Interviewer: The target is a DUF1896 domain-containing protein from Bacteroidota.

Target sequence: MQQILREKLWDYIVSHNPELILGLQDEFSVKSYLTEKVSAVSQLIEAMKAERKPPYIIEEACLQAMTAELRPSRFLYIREIFEEEFPVQFEALQESGTLTYEIINLIRECQPLFGELGFRENGEYGFLRYAVIAQIDEYLK

Starting minibinder sequence: DDDDDDEDDEGLSPSERRKRRRMKRALPIALFIHSVLISLFGPNAFPDLIQEFKSFLPAYLKVNN

Designer: Every structure and every change in binding here is predicted, not measured.

Interviewer: Could the binder edit A26M weaken the interaction with the target?

Designer: Yes, it likely weakens it. Binder Ala26, in helix 1, only grazes target Tyr101 and Asn105. With methionine there is no reliable bound pose, perhaps because a long side chain lacks room. The starting design remains our reference, the best so far, on which each round builds.

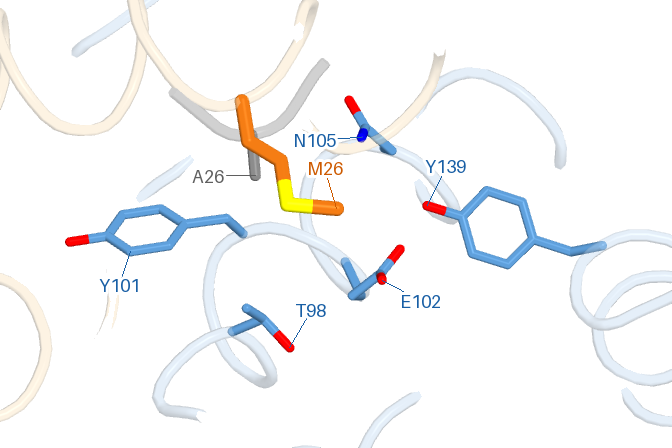
A26M is shown near target Tyr101, Glu102 and Asn105, with the old side chain gray, the new one orange and target residues blue. These views use one predicted model apiece and draw its polar contacts as dashes; some don't hold up in repeat predictions, and the text doesn't count them.

Interviewer: Is A30W likely to hurt the interaction?

Designer: Yes, it is predicted to hurt, so the reference stays. Binder Ala30, a turn further along helix 1, rests against target Tyr101. The tryptophan variant cannot be placed with confidence, which suggests that the tyrosine ring needs a small neighbor.

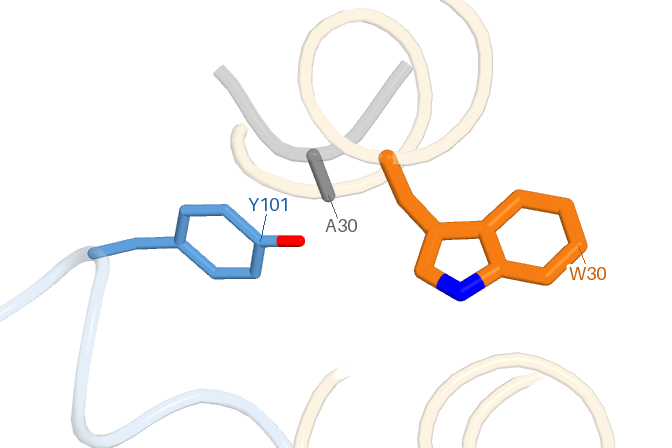
A30W is shown beside target Tyr101.

Interviewer: L49Q: good idea or bad idea for binding?

Designer: Good idea; predicted affinity rises sharply, and this becomes the reference. In helix 2, binder Leu49 touches target Val14. Glutamine keeps that contact and adds hydrogen bonds to target Trp10 and Asp11. Its amide can satisfy polar groups that leucine cannot, which probably outweighs binder Ile33 losing contact with target Tyr101.

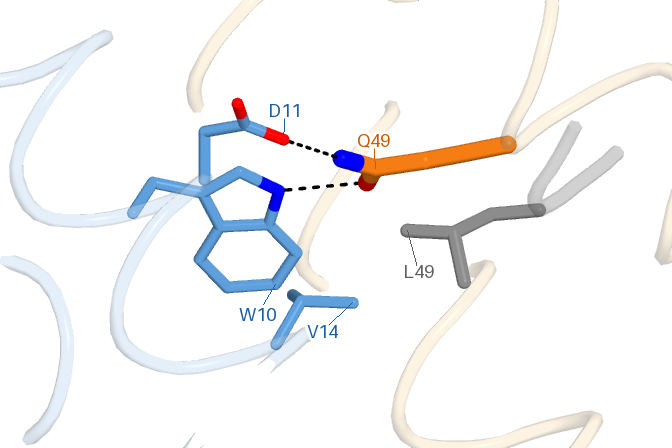
L49Q is shown with target Trp10, Asp11 and Val14.

Interviewer: Might A26Y+I29M+E52F bind more poorly?

Designer: Yes, much poorer binding is expected, and the edits are dropped. In the reference, binder Ile29 in helix 1 lies against target Leu22 and Ile104, while binder Ala26 and Glu52, the latter in helix 2, just brush target Tyr101. The variant has no dependable pose. Crowding is plausible, but no single edit can be blamed.

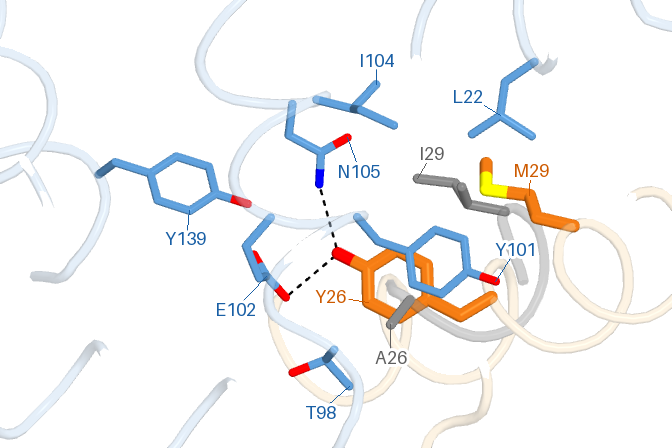
A26Y and I29M are shown near target Leu22, Tyr101, Ile104 and Asn105.

Interviewer: Could L37Y weaken the interaction?

Designer: Yes, it likely weakens it greatly, so leucine stays. Both side chains meet target Trp10 from helix 1. With tyrosine, though, binder Phe41 loses target Leu34, and binder Phe46 loses target Trp10 and Asp11. The larger ring seems to displace these neighbors, and new contacts from binder Ile33 and Leu40 apparently cannot compensate.

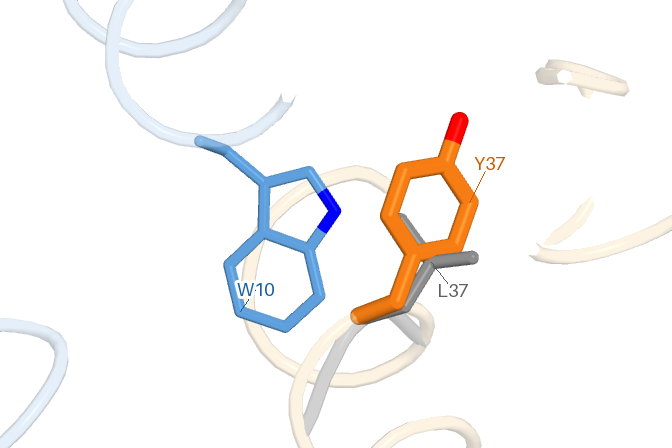
L37Y is shown beside target Trp10.

Interviewer: Would you expect Q49A to hurt?

Designer: Yes, it likely hurts binding, and glutamine is kept. Alanine has no lasting target contact, giving up the hydrogen bonds to target Trp10 and Asp11 and the packing against Val14. That supports the idea that this position needs both reach and a polar tip.

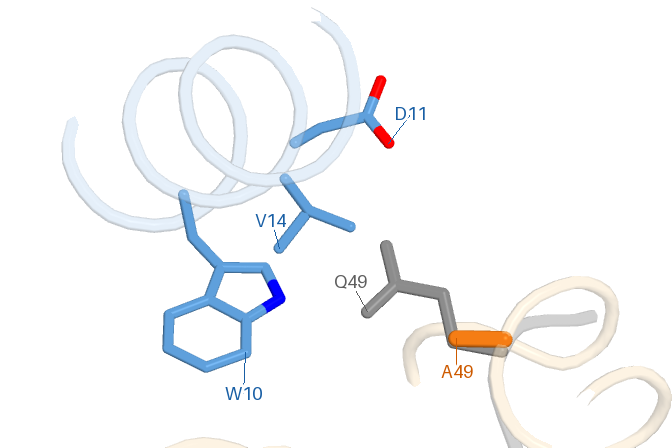
Q49A is shown with target Trp10, Asp11 and Val14.

Interviewer: Is I29E+F46L+Q49V a good or bad idea?

Designer: Bad idea; predicted binding drops steeply, so the reference holds. Binder Phe46, in the loop, normally covers target Glu7, Trp10 and Asp11. The variant, which finds no convincing pose, removes that ring and the Gln49 amide, and puts a charge where binder Ile29 meets hydrophobic target Leu22 and Ile104. Any of these could contribute.

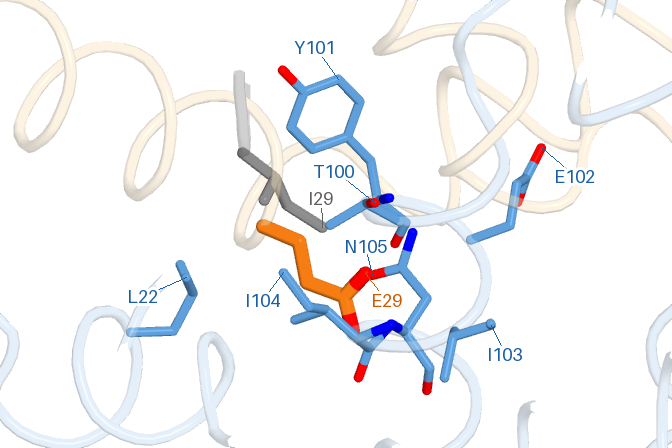
I29E is laid onto the earlier design's pose, near target Leu22, Tyr101, Glu102 and Ile104.

Interviewer: Might R22Y+I33L+Q49M be a poorer binder?

Designer: Yes, a far poorer one is expected, and it is set aside. In the reference's helix 1, Arg22 contacts target Glu102 and hydrogen-bonds to the backbone of target Leu140, while binder Ile33 sits against target Trp10 and Leu22. Methionine cannot reproduce the hydrogen bonds of binder Gln49, but with combined edits and an uncertain pose, the cause stays open.

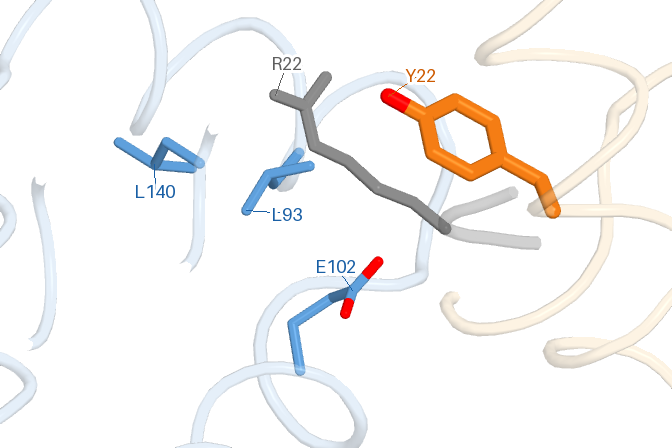
R22Y is laid onto the earlier design's pose, near target Leu93, Glu102 and Leu140.

Interviewer: Could F56G loosen the interaction?

Designer: Yes, a large loss is predicted, so phenylalanine stays. Binder Phe56 rests helix 2 against target Thr98 and Tyr101, and without it no clear binding arrangement emerges. Glycine removes the packing surface and also tends to destabilize helices, so either effect could matter.

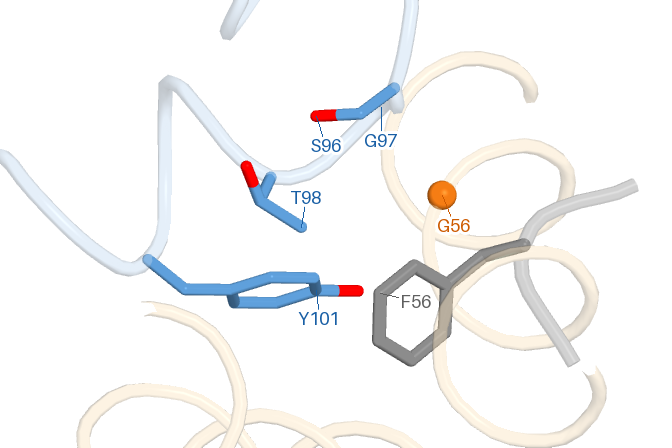
F56G is shown with target Ser96, Gly97, Thr98 and Tyr101.

Interviewer: Is A30L+L37W+Q49M likely to do harm?

Designer: Yes, it likely harms binding severely, and none of it is kept. The reference contacts at stake are binder Ala30 with target Tyr101, binder Leu37 with target Trp10, and the hydrogen bonds of binder Gln49. The variant's placement is unreliable. Added bulk and a missing amide echo earlier losses, though this round cannot separate them.

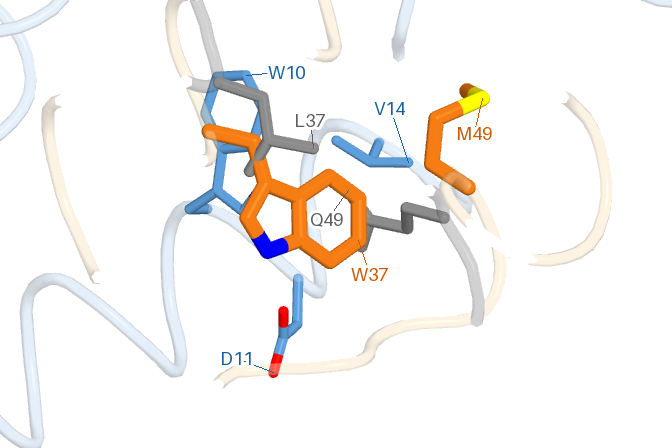
Q49M and L37W are shown with target Trp10, Asp11 and Val14.

Interviewer: And R25Q, good or bad for binding?

Designer: Bad; computed binding falls sharply, so arginine remains. Binder Arg25, in helix 1, only skims target Asn105 and Tyr139 in the reference, yet glutamine leaves no trustworthy pose. The positive charge may matter, but those contacts don't explain so large a loss.

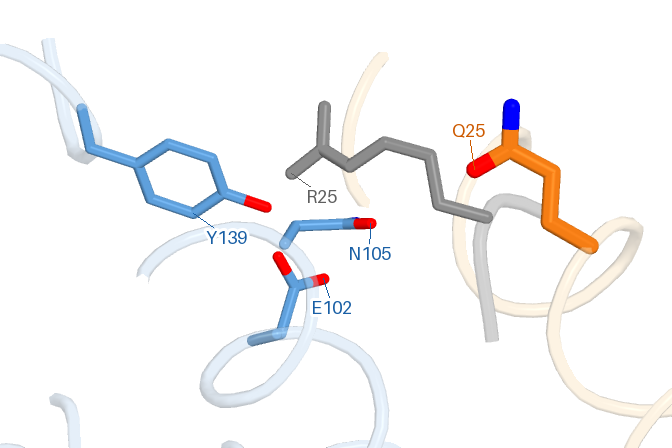
R25Q is shown with target Glu102, Asn105 and Tyr139.

Interviewer: Might the L40I variant bind more poorly?

Designer: No; binding is expected to be similar, and the reference keeps leucine. At this helix 1 position, both side chains touch target Val30 and Lys31. Isoleucine also reaches target Leu34, and binder Ile33 picks up target Ile21 and Tyr101. Extra contacts do not necessarily improve a design.

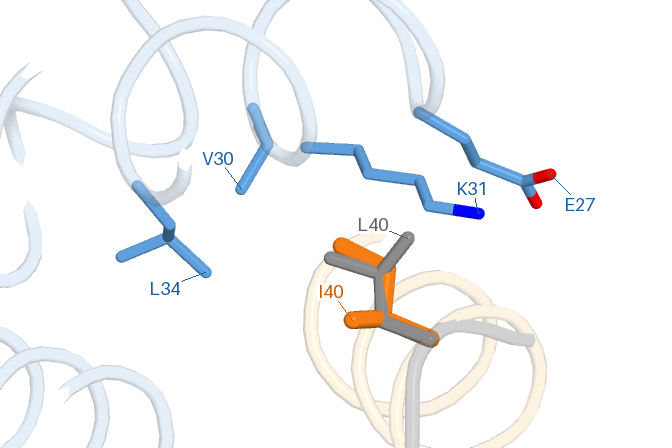
L40I is shown with target Glu27, Val30, Lys31 and Leu34.

Interviewer: Could I29Q weaken the interaction?

Designer: Unlikely; it is predicted to strengthen it, and it becomes the reference. Glutamine keeps isoleucine's contact with target Leu22, trades target Ile104 for Tyr101, and hydrogen-bonds to target Asn105. The site may suit a side chain that packs with its stem and bonds with its tip. Elsewhere, binder Arg22 gains target Leu93, and binder Phe56 loses target Thr98.

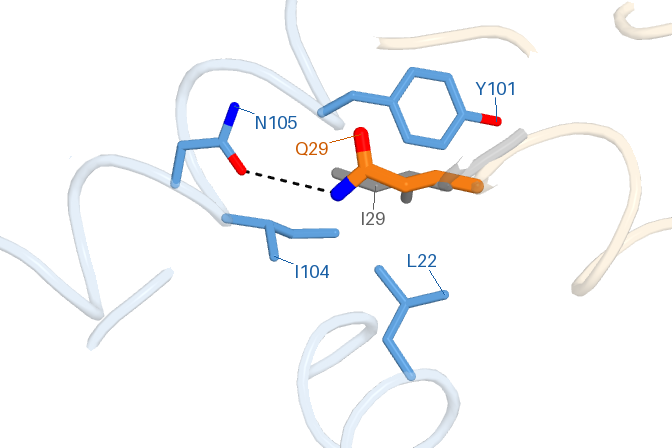
I29Q is shown with target Leu22, Tyr101, Ile104 and Asn105.

Interviewer: Would R22T+M23T+F46K be likely to hurt?

Designer: Yes, it likely hurts a great deal, so the reference stands. Binder Arg22 normally leans on target Leu93 and Glu102, and its neighbor Met23 on target Thr98. Threonines may be too short for that, and lysine lacks the ring that binder Phe46 sets against target Trp10. With no credible pose, these remain joint suspects.

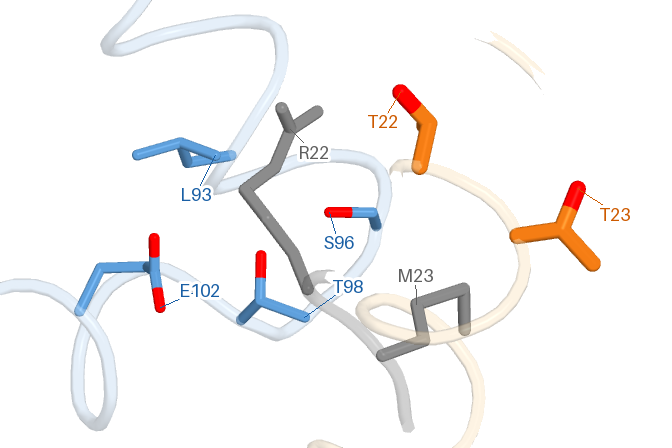
R22T and M23T are laid onto the earlier design's pose, near target Leu93, Ser96, Thr98 and Glu102.

Interviewer: L37A: good idea or bad?

Designer: Bad idea; modelled binding drops, and leucine is retained. Alanine still touches target Trp10, but binder Ser39 stops packing against target Glu27. Since tyrosine also fares worse here, leucine's intermediate size appears to fill the space without crowding it.

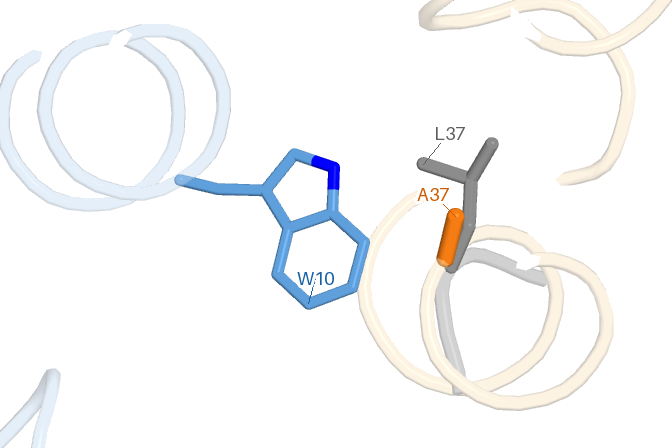
L37A is shown beside target Trp10.

Interviewer: Might K19R+R25S+L37A bind less well?

Designer: Yes, much weaker binding is expected, so it is discarded. In the current reference, Arg25 forms a salt bridge with target Glu102 and a hydrogen bond with target Tyr139, whereas serine scarcely reaches target Asn105. Earlier in helix 1, K19R loses the contact with target Ser96. Binder Arg18 and Arg22 find new contacts without rescuing the design. The loss exceeds that of L37A alone, implicating one or both of the other edits.

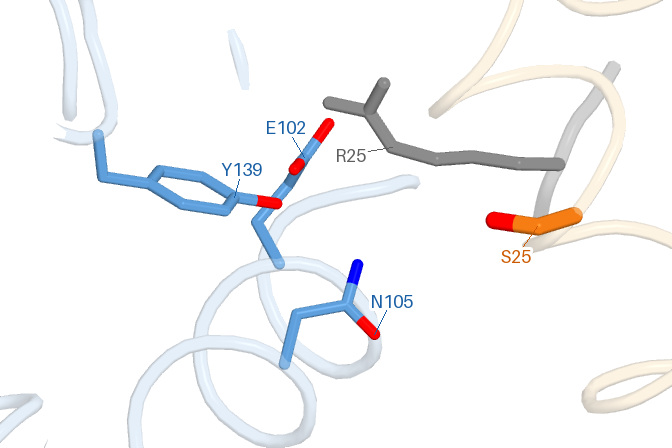
R25S is shown with target Glu102, Asn105 and Tyr139.

Interviewer: Could S39A+S55N+P58A weaken the interaction?

Designer: Unlikely; stronger binding is predicted, and all three edits enter the reference. In helix 1, binder Ala39 still lies against target Glu27 but lacks serine's hydrogen bond to it. Binder positions 55 and 58, in helix 2, make no stable target contact before or after. Binder Arg22 gains a salt bridge with target Glu102. Alanine favors helices more than serine or proline does, so a steadier fold may help, but no edit can take sole credit.

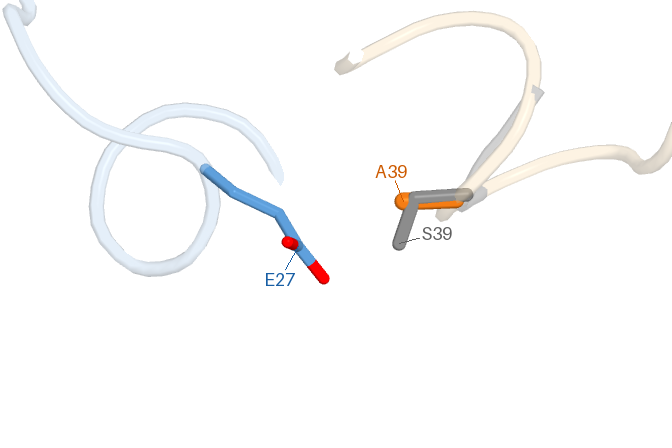
S39A is shown beside target Glu27.

Interviewer: Is R22Q likely to hurt the interaction?

Designer: No, predicted binding stays about the same, and the reference keeps arginine. Glutamine loses the salt bridge with target Glu102 but still nestles against that residue and target Leu93. Packing may therefore matter more than charge here.

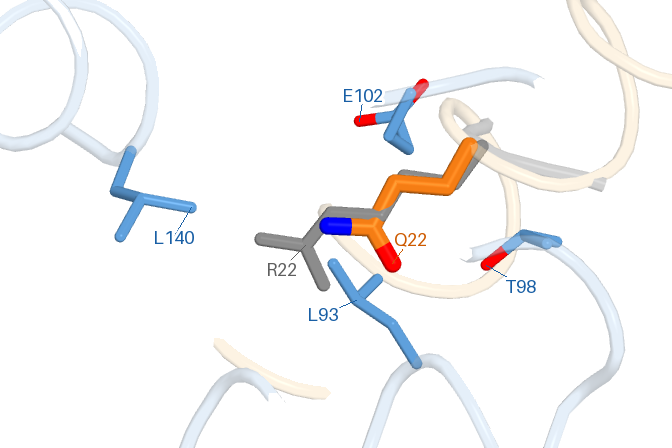
R22Q is shown with target Leu93, Thr98, Glu102 and Leu140.

Interviewer: Which design comes out best overall?

Designer: The one carrying I29Q+S39A+L49Q+S55N+P58A. It is predicted to bind far better than the start, with a confidently modelled interface.

Its sequence is: DDDDDDEDDEGLSPSERRKRRRMKRALPQALFIHSVLIALFGPNAFPDQIQEFKNFLAAYLKVNN

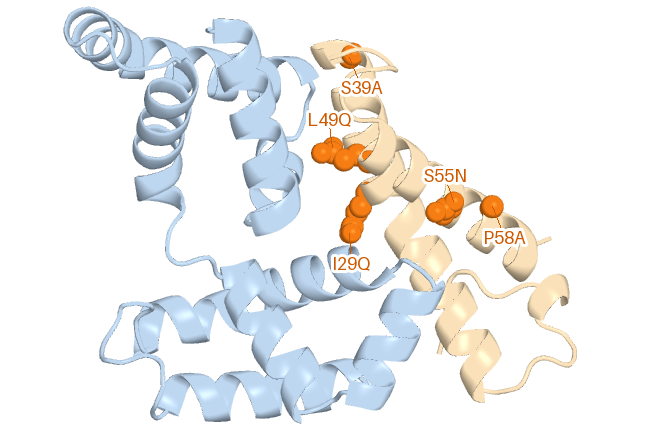
The whole final complex is shown with the target pale blue, the binder pale orange and side chains that differ from the start as orange spheres.

Interviewer: What does this target want from a binder?

Designer: The predictions favor a hydrophobic face around target Trp10, made of binder Ile33, Val36, Leu37, Phe41 and Phe46 and extended by Phe32 and Leu40. Leucine fits best of the residues tried at binder position 37, while position 40 also accepts isoleucine.

Beside that face, they favor neutral amides. Binder Gln49, bonding to target Trp10 and Asp11, brings the clearest gain. Binder Gln29 lies against target Leu22 and Tyr101, although its hydrogen bond to target Asn105 is absent from the final model.

They also favor small side chains at binder positions 26 and 30, facing target Tyr101, arginine at binder position 25 for target Glu102 and Tyr139, and phenylalanine at binder position 56. Binder position 22 can take arginine or glutamine, and binder Ala39, Asn55 and Ala58 are supported only as a set.

On the binder, the predictions argue against adding bulk at 26, 30 or 37, trimming away the side chains at 37, 49 or 56, and giving up the arginine at 25.